# Side-chain changes in a minibinder against a GP-PDE domain-containing protein

## The target surface

The surface covered by the binder included a stretch of strand rich in aromatic side chains, together with neighboring loops and helices that mixed hydrophobic and charged groups. It belonged to a GP-PDE domain-containing protein from Actinomycetota, and the sequence used may represent one domain of that protein.

Target sequence: MSVSWMTSGQRPAKPSVMAHRGGAALGPENSVETFALAAAAGANSVEVDLVQTADGQLVLLHDAFLTDGDVWRWVRDLTLDEITEVTGERPGTHLDLLSTCAELGLGVYAEVKAASAEPLDRLVADIVEQGLNELVCVASFRADIVAHVASQNAVDTSWLFLDPGSDPLAVAQDLGCRFVHPCFDLMPDLVDLMEGEWMERLWNGGRGVVSWNTVSPELMAKMAQAGVAAICTDDPRVVPELQA

Starting design, a 93-residue minibinder: GSVYEFIKEQPFADFVFALQKIVLGPNFDKEMKGFVNGILNDLKSRGVNPSAEEVREAIRQMLALLPKVSPEKKEIALDKVEEIAREWIEANQ

Computed backbone of the complex, before any changes:
């Protein structure tokens, strides 16, 4: 059975449903143990965060830094074992992510916060080796990460952005990514503009929009009417309320 | 280059959201100190030693992305950032 992180690669009548951080309203965020709850709640996919460690692992953590008492520490400077000591809990890895989502029939929207080329290549190779290409979209705020993965032509990619002055179609064309993911929290005026020419230009250029995390039924309805490819939410249970 | 450009090469969105939380939150002084010192410690490890004014300017550009933070709070935050950066630079000469 083939599973996709999206219900469609074209402008859908209804957006796909993504569980933000694995379904943060349902259980611990960025934890594979929560994914079954997200699936049961009606999610098509999970959105999660991956960060590179000093020993080259990609781990499920939202922040690329940790606080160890009063000391700020970069995850890239800590091994997986050291992260476990600092936090008291071992984070899942990209392999845990892929295997769990494949077992549950969930798509994966993996936001890579920071990674060098070798861990990114290993991520893509693991996806391809396991035949999970349609399962996964690799996303990042970092244009260099998106371009690197997109150049391999193996998985969908997405560019997240927070600068309202960006031209997302031009950037997506330059990077070779199929999706863009604007931060609505920092661009609240964009939500009102999306129902028109802005969205039409992106779809006419072959690019879809992933909407920013919300639990607001009103905002979800606006995004669905605007033609977003996916709704990202901490709580997939609220999405059916927008069908009216 | 500039401090802002180095920040943009890192998990930039995480920094912007952390800054908003600090400025609007109840533990402003302590958390801002940790935030600024963390940036400065990282830059120092890379051989980059900015002036307090360069740090202030980088934070100003991040604050410009935060519509929920009033102009008055932005200025208070920038003054604190410069104060922290000057103290850090003095301590790390």
């Amino acid at each position: 059975m083939s599973v996709s992180w999206m219900t469609s690669g074209q402008r859908p009548a209804k957006p796909s449903v993504m569980a933000h951080r694995g379904g943060a309203a349902l259980g611990p965020e960025n934890s594979v143990e929560t994914f079954a709850l997200a699936a049961a709640a009606g999610a098509n996919s999970v959105e999660v965060d991956l960060v590179q460690t000093a020993d080259g692992q990609l781990v499920l953590l939202h922040d690329a830094f940790l606080t160890d008492g009063d000391v700020w520490r970069w995850v890239r400077d800590l091994t997986l074992d050291e992260i476990t000591e600092v936090t008291g809990e071992r984070p899942g890895t990209h392999l845990d992510l892929l295997s769990t989502c494949a077992e549950l029939g969930l798509g994966v929207y993996a936001e890579v916060k920071a990674a060098s080329a070798e861990p990114l290549d290993r991520l893509v190779a693991d996806i391809v080796e396991q035949g999970l290409n349609e399962l996964v979209c690799v996303a990042s705020f970092r244009a260099d990460i998106v371009a690197h993965v997109a150049s391999q032509n193996a998985v969908d990619t997405s560019w997240l952005f927070l600068d309202p002055g960006s031209d997302p179609l031009a950037v997506a064309q330059d990077l070779g990514c199929r999706f863009v993911h604007p931060c609505f929290d920092l661009m609240p005026d964009l939500v009102d503009l999306m129902e028109g020419e802005w969205m039409e230009r992106l779809w006419n250029g072959g690019r879809g929009v992933v909407s920013w995390n919300t639990v607001s039924p009103e905002l979800m309805a606006k995004m669905a009417q605007a033609g977003v490819a996916a709704i990202c939410t901490d709580d997939p249970r609220v999405v059916p309320e927008l069908q009216a | 280059g500039s401090v802002y450009e180095f920040i943009k090469e890192q998990p930039f969105a995480d920094f912007v959201f952390a800054l908003q939380k600090i400025v609007l939150g109840p533990n402003f002084d302590k958390e801002m100190k940790g935030f600024v010192n963390g940036i400065l410690n990282d830059l120092k490890s890379r051989g980059v030693n900015p002036s307090a004014e360069e740090v202030r300017e980088a934070i100003r550009q991040m604050l410009a992305l935060l519509p929920k933070v009033s102009p008055e709070k932005k200025e208070i935050a920038l003054d604190k950032v410069e104060e922290i950066a000057r103290e850090w630079i003095e301590a790390n000469q």

All structures and binding outcomes were computed predictions, not measurements. Each variant was made from the working design, meaning the best design up to that point, and was compared with it.

## The loop before helix 2 and the interface margins

The first variant combined Q10D and P11D in the binder loop preceding helix 2. Gln10 had formed a hydrogen bond with target Arg76, while Pro11 had rested against target Ala64 and Trp74. Of the working design and the variant, neither was predicted to be the better binder, and the changes were not kept. Asp10 formed a salt bridge with target Arg142 but lay near the negative charge of target Asp144. Asp11 touched target Trp74 and paired with Arg76, while binder Asp42 lost its contacts with both. The new charge pairs may simply have offset what was given up.

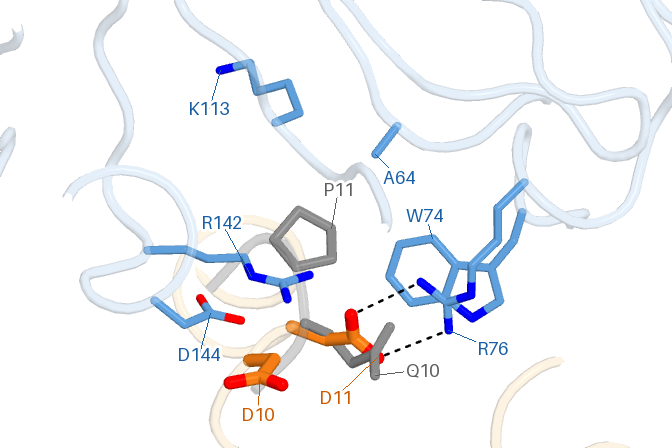
The Q10D and P11D changes near target Trp74, Arg76, Arg142 and Asp144, with old side chains in gray, new ones in orange and target residues in blue. Here and below, any dashes link polar atoms that lie close in one sampled model; some don't hold up in repeat predictions, and the text doesn't count them.

F12Y added a hydroxyl to a ring in binder helix 2 that had contacted target Leu162. Its predicted effect on binding was neutral, and Phe12 was retained. Tyr12 made no consistent contact with the target, which suggested that the interaction between this position and Leu162 contributed little.

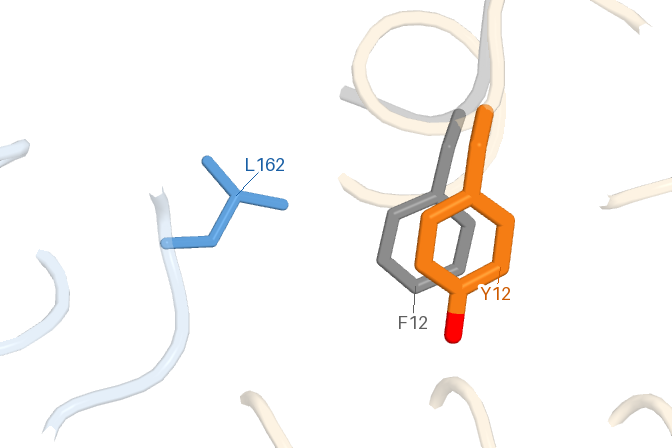
The F12Y change beside target Leu162.

G34S placed a small polar side chain in binder helix 3, where glycine had only grazed target Trp72. Relative to the working design, the computed outcome was a wash, and Gly34 stayed. Ser34 brushed target Thr67, Asp70 and Trp72, probably too lightly to matter.

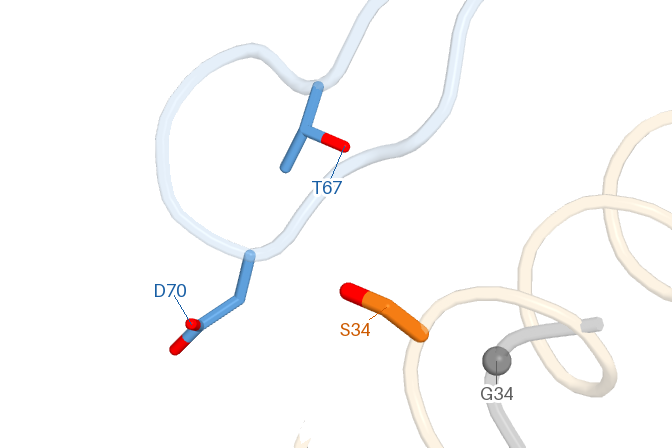
The G34S change with target Thr67 and Asp70.

Q10M exchanged the binder glutamine that hydrogen-bonded to target Arg76 for a flexible, nonpolar residue. Neither this variant nor the working design emerged as the stronger predicted binder, so the change was set aside. Met10 lay against target Trp74, apparently trading a polar interaction for a hydrophobic one of similar value.

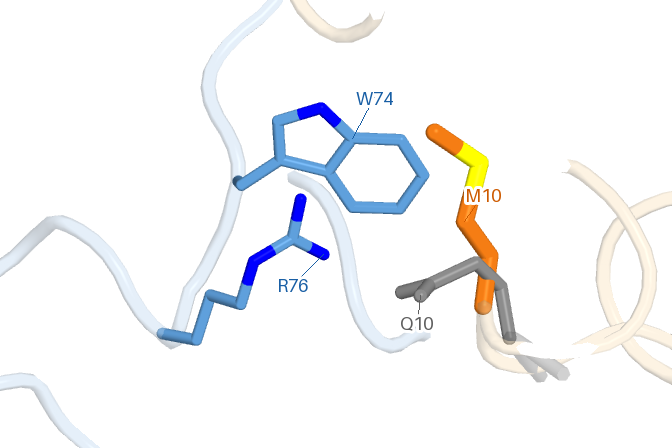
The Q10M change with target Trp74 and Arg76.

P11F put an aromatic ring in place of the binder proline that touched target Ala64 and Trp74. The modelled effect was neutral, and Pro11 remained. Phe11 kept both partners and also reached target Arg76. However, binder Gln10 lost its hydrogen bond to that arginine and binder Phe15 lost contact with target Trp72, so displacement of neighbors may have cancelled any benefit of the larger ring.

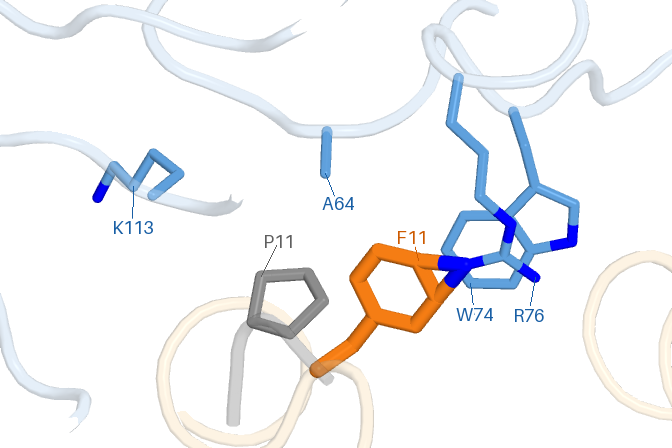
The P11F change among target Ala64, Trp74, Arg76 and Lys113.

Q10W introduced a bulky indole at binder Gln10, the hydrogen-bonding partner of target Arg76. Predicted binding came out level with that of the working design, which was left unchanged. Like methionine, Trp10 settled against target Trp74 in place of the bond to Arg76. Extra hydrophobic surface at this loop position seemed to offer no net advantage.

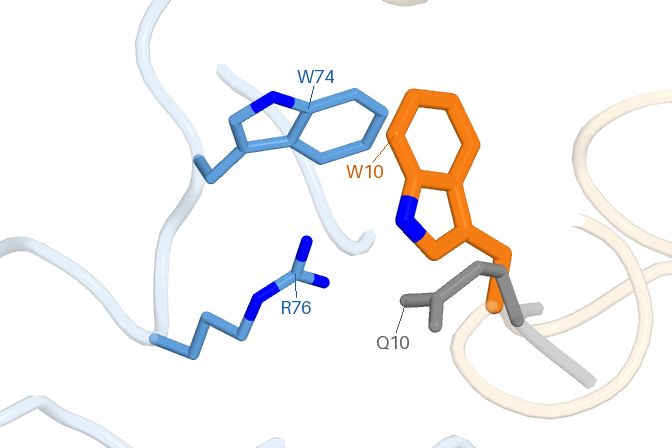
The Q10W change with target Trp74 and Arg76.

## Helix 2 and the region around target Phe65

F15L replaced a ring in binder helix 2 that had contacted target Trp72 and Trp74 with a smaller, branched side chain. Of the two designs, the variant was the better predicted binder, and it became the working design. Leu15 preserved both tryptophan contacts and also met target Phe65. Leucine plausibly fitted among these aromatic residues more readily than a flat, rigid ring did.

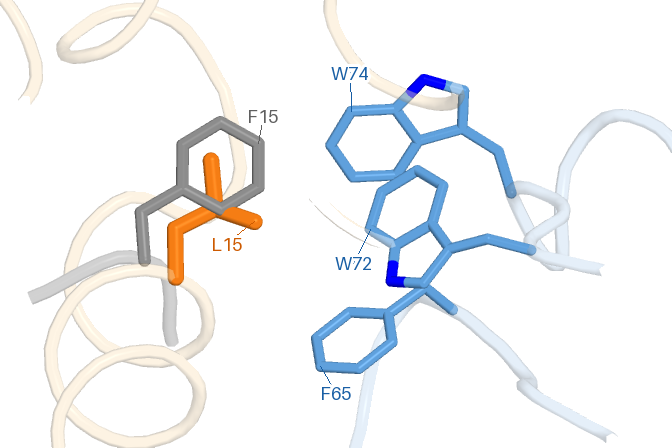
The F15L change with target Phe65, Trp72 and Trp74.

Q10G and A18T were made together. In the working design, binder Gln10 touched target Trp74 and hydrogen-bonded to Arg76, and binder Ala18 touched target Phe65. The computed effect of the pair on binding was positive, and both changes were carried forward. Gly10 had only a faint contact with target Arg142, whereas Thr18 spanned target Phe65 and Trp72.

Elsewhere, binder Phe17 reached target Leu162, binder Lys33 formed a salt bridge with target Asp70, and the backbone of binder Gly38 hydrogen-bonded to target Trp74. Binder Arg46 also no longer lay near the like charge of target Arg76. A more flexible loop, fuller packing at position 18, or both could have improved the fit, but neither change was tested alone.

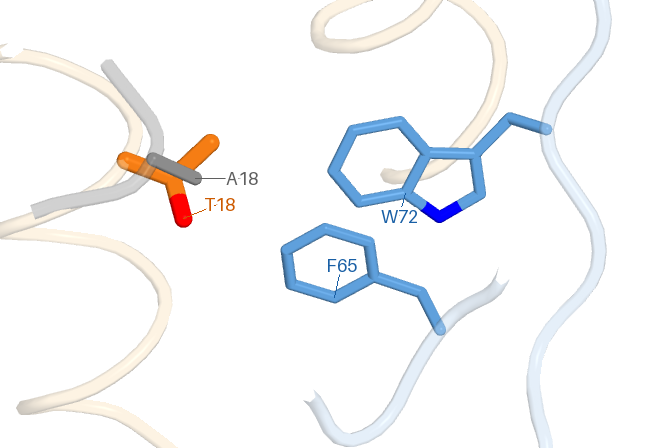
The A18T change with target Phe65 and Trp72.

D14Y substituted a large aromatic residue for an aspartate in binder helix 2. Asp14 had hydrogen-bonded to the backbone of target Ala64 and touched Phe65, while sitting close to the negatively charged target Asp63. Against the working design, the predicted outcome was a loss, and Asp14 was kept.

Tyr14 lay against target His62, Asp63 and Ala64 without making the backbone hydrogen bond. Binder Leu15, Thr18 and Lys33 lost their respective contacts with target Trp72, Phe65 and Asp70, and binder Arg46 again approached target Arg76. The missing bond and disturbed packing probably outweighed both the relief of repulsion at Asp63 and a new salt bridge between binder Lys68 and target Asp185.

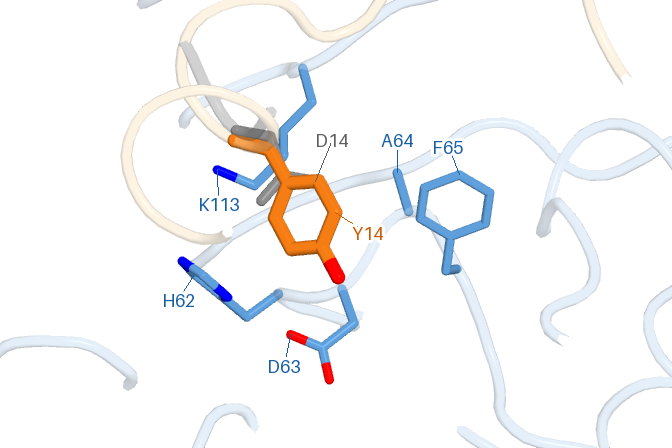
The D14Y change among target His62, Asp63, Ala64 and Phe65.

## Helix 3 and the target's tryptophan-bearing strand

I39S put a small polar residue in binder helix 3, where isoleucine had made only glancing contact with target Trp74. The working design was by far the better predicted binder of the two, and Ile39 stayed. Ser39 skimmed target Trp72. The hydrogen bond from binder Gly38 to target Trp74 and the salt bridge from binder Lys33 to target Asp70 disappeared, and binder Arg46 moved near target Arg76. Because Ile39 had so little direct contact, its likely role was to support the binder's own fold and hold helix 3 in position.

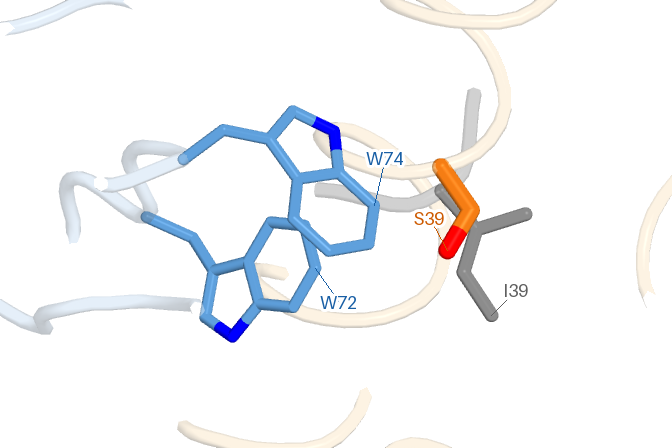
The I39S change with target Trp72 and Trp74.

G38L added a hydrophobic side chain at the adjacent binder position, where glycine had engaged target Trp74 through a backbone hydrogen bond. The predicted effect was strongly positive, and the variant became the working design. Leu38 kept that bond and nestled against target Phe65, Trp72, Arg73 and Trp74. Binder Ile22 and Glu31 gained contact with target Trp72 as binder Leu15 lost it, and binder Lys33 parted from target Asp70. The leucine appeared to fill space over the aromatic patch that glycine had left empty.

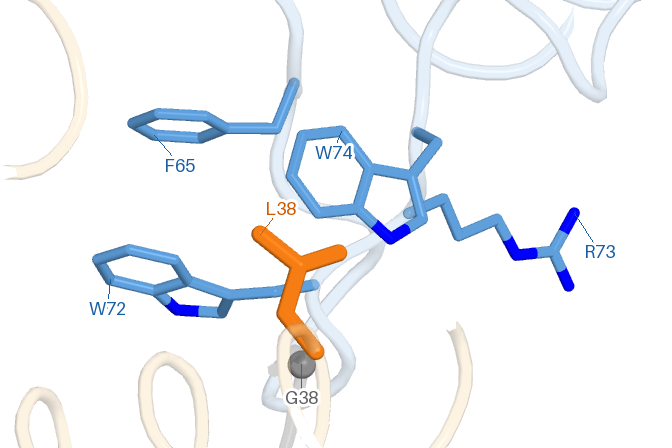
The G38L change with target Phe65, Trp72, Arg73 and Trp74.

D14E and L38P altered helices 2 and 3 at once. Binder Asp14 had touched target Asp63 and Phe65 and bonded to the Ala64 backbone, while binder Leu38 had covered target Phe65, Trp72, Arg73 and Trp74. The modelled outcome was a large loss relative to the working design, and neither change was adopted.

Glu14 kept the backbone bond, remained near target Asp63 and formed a salt bridge with target Lys113, but both it and binder Thr18 lost contact with target Phe65. Pro38 retained the leucine's partners except Arg73. Proline may have strained helix 3, or the longer glutamate may have shifted helix 2; the variant did not separate these possibilities.

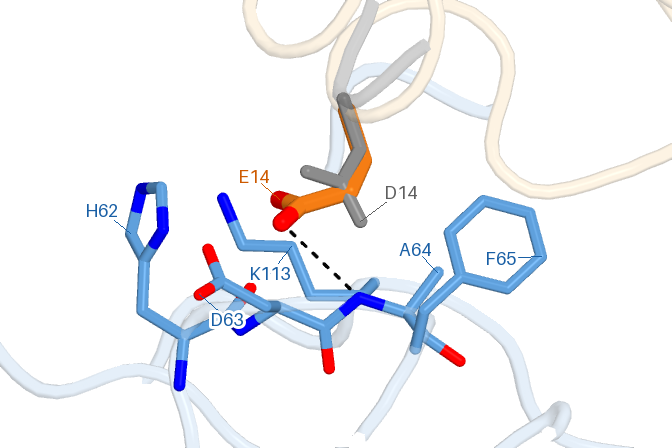
The D14E change among target Asp63, Ala64, Phe65 and Lys113.

G34P placed proline one turn earlier in helix 3, at a binder glycine that scarcely reached target Asp70 and Trp72. The computed effect on binding was neutral, and the change was not kept. Pro34 made firmer contact with target Trp72, and binder Asp14 exchanged its packing against target Asp63 for a salt bridge with target Lys113. These contacts did not explain the lack of a gain.

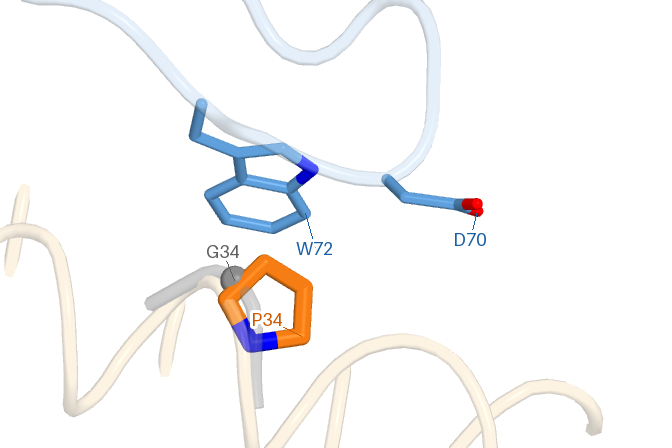
The G34P change with target Asp70 and Trp72.

## The flanks of the interface

E9D shortened an acidic side chain in binder helix 1 that had made marginal contact with target Arg142. The predicted result was a wash, and the working design kept Glu9. Asp9 touched Arg142 just as lightly, and binder Pro67 gained a contact with target Leu186. Position 9 was probably too peripheral for this small difference in length to count.

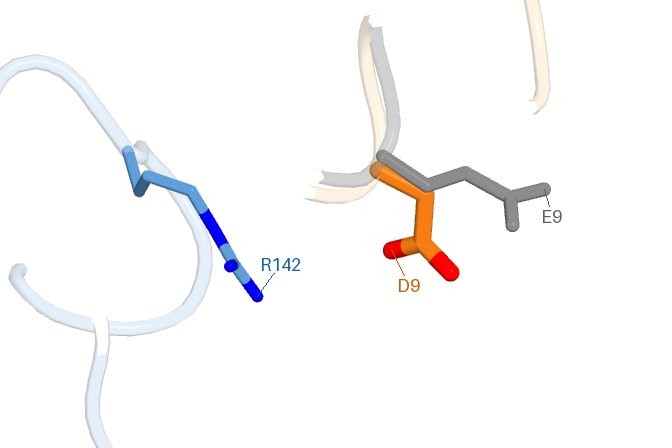
The E9D change beside target Arg142.

F35Y added a hydroxyl to the ring in binder helix 3 that leaned on target Trp72. Neither design was expected to bind better than the other, and Phe35 was retained. Tyr35 made the same contact, suggesting that the ring supplied the interaction and the hydroxyl was merely tolerated.

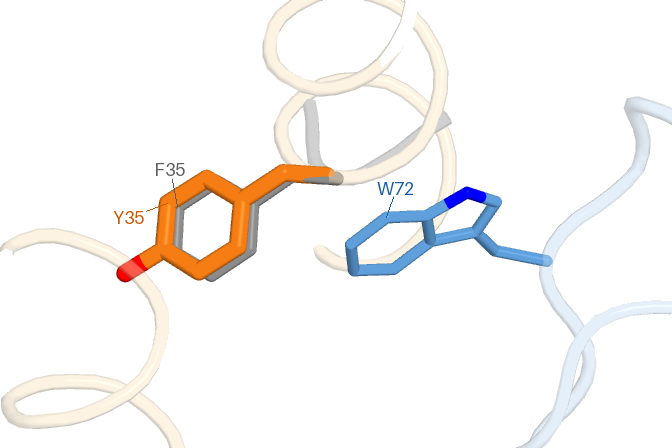
The F35Y change beside target Trp72.

P11I was combined with F17M. Binder Pro11 had contacted target Ala64 and Trp74, and binder Phe17 had sat among target Leu162, Cys183, Leu186 and Trp212. The predicted effect of the pair was negative, and both changes were dropped. Ile11 kept the proline's partners and added target Lys113 and Ala114, whereas Met17 touched only Leu186. Binder Asp14 also lost its packing against target Asp63. Poorer filling of the hydrophobic site around position 17 was a plausible cause, although a contribution from Ile11 could not be excluded.

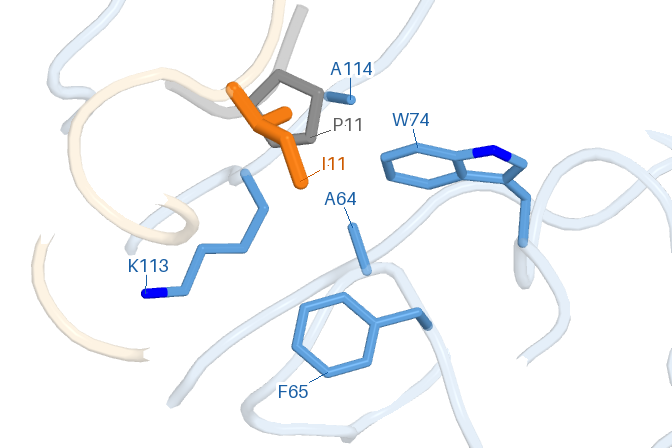
The P11I change among target Ala64, Trp74, Lys113 and Ala114.

## The interface as a whole

The best design overall carried Q10G, F15L, A18T and G38L. It was predicted to bind far better than the starting design, and its interface was modelled with confidence.

Final sequence: GSVYEFIKEGPFADLVFTLQKIVLGPNFDKEMKGFVNLILNDLKSRGVNPSAEEVREAIRQMLALLPKVSPEKKEIALDKVEEIAREWIEANQ

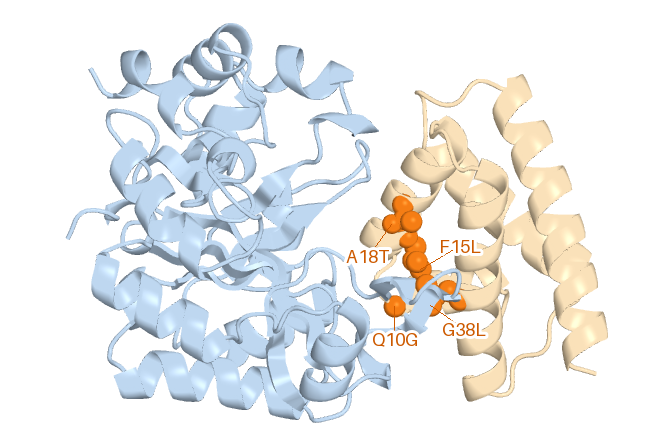
The whole final complex, with the target in pale blue, the binder in pale orange and the side chains that differ from the start as orange spheres.

The predictions favored close, largely nonpolar coverage of target Phe65, Trp72 and Trp74. Leucine at binder position 38 gave the largest predicted gain, and leucine was preferred to phenylalanine at position 15. Binder Pro11, Thr18, Ile22, Glu31 and Phe35 surrounded the same patch, with Thr18 supported only in combination with Gly10. Binder Phe17 occupied a second hydrophobic site, formed by target Leu162, Cys183, Leu186 and Trp212, where the case for a large ring also rested on a paired change.

Among polar interactions, the favored design kept a short acidic side chain at binder position 14, hydrogen-bonded to the backbone of target Ala64. It also paired binder Asp42 with target Arg76 and binder Lys30 with target Asp70, although neither position was varied. Added salt bridges did not reliably improve predicted binding, and the single changes tried at binder positions 9, 10, 11, 12, 34 and 35 made little difference.

The predictions argued against a bulky tyrosine at binder position 14 and against the combinations of D14E with L38P and P11I with F17M. They also strongly favored hydrophobic isoleucine over serine at binder position 39, even though that residue hardly met the target.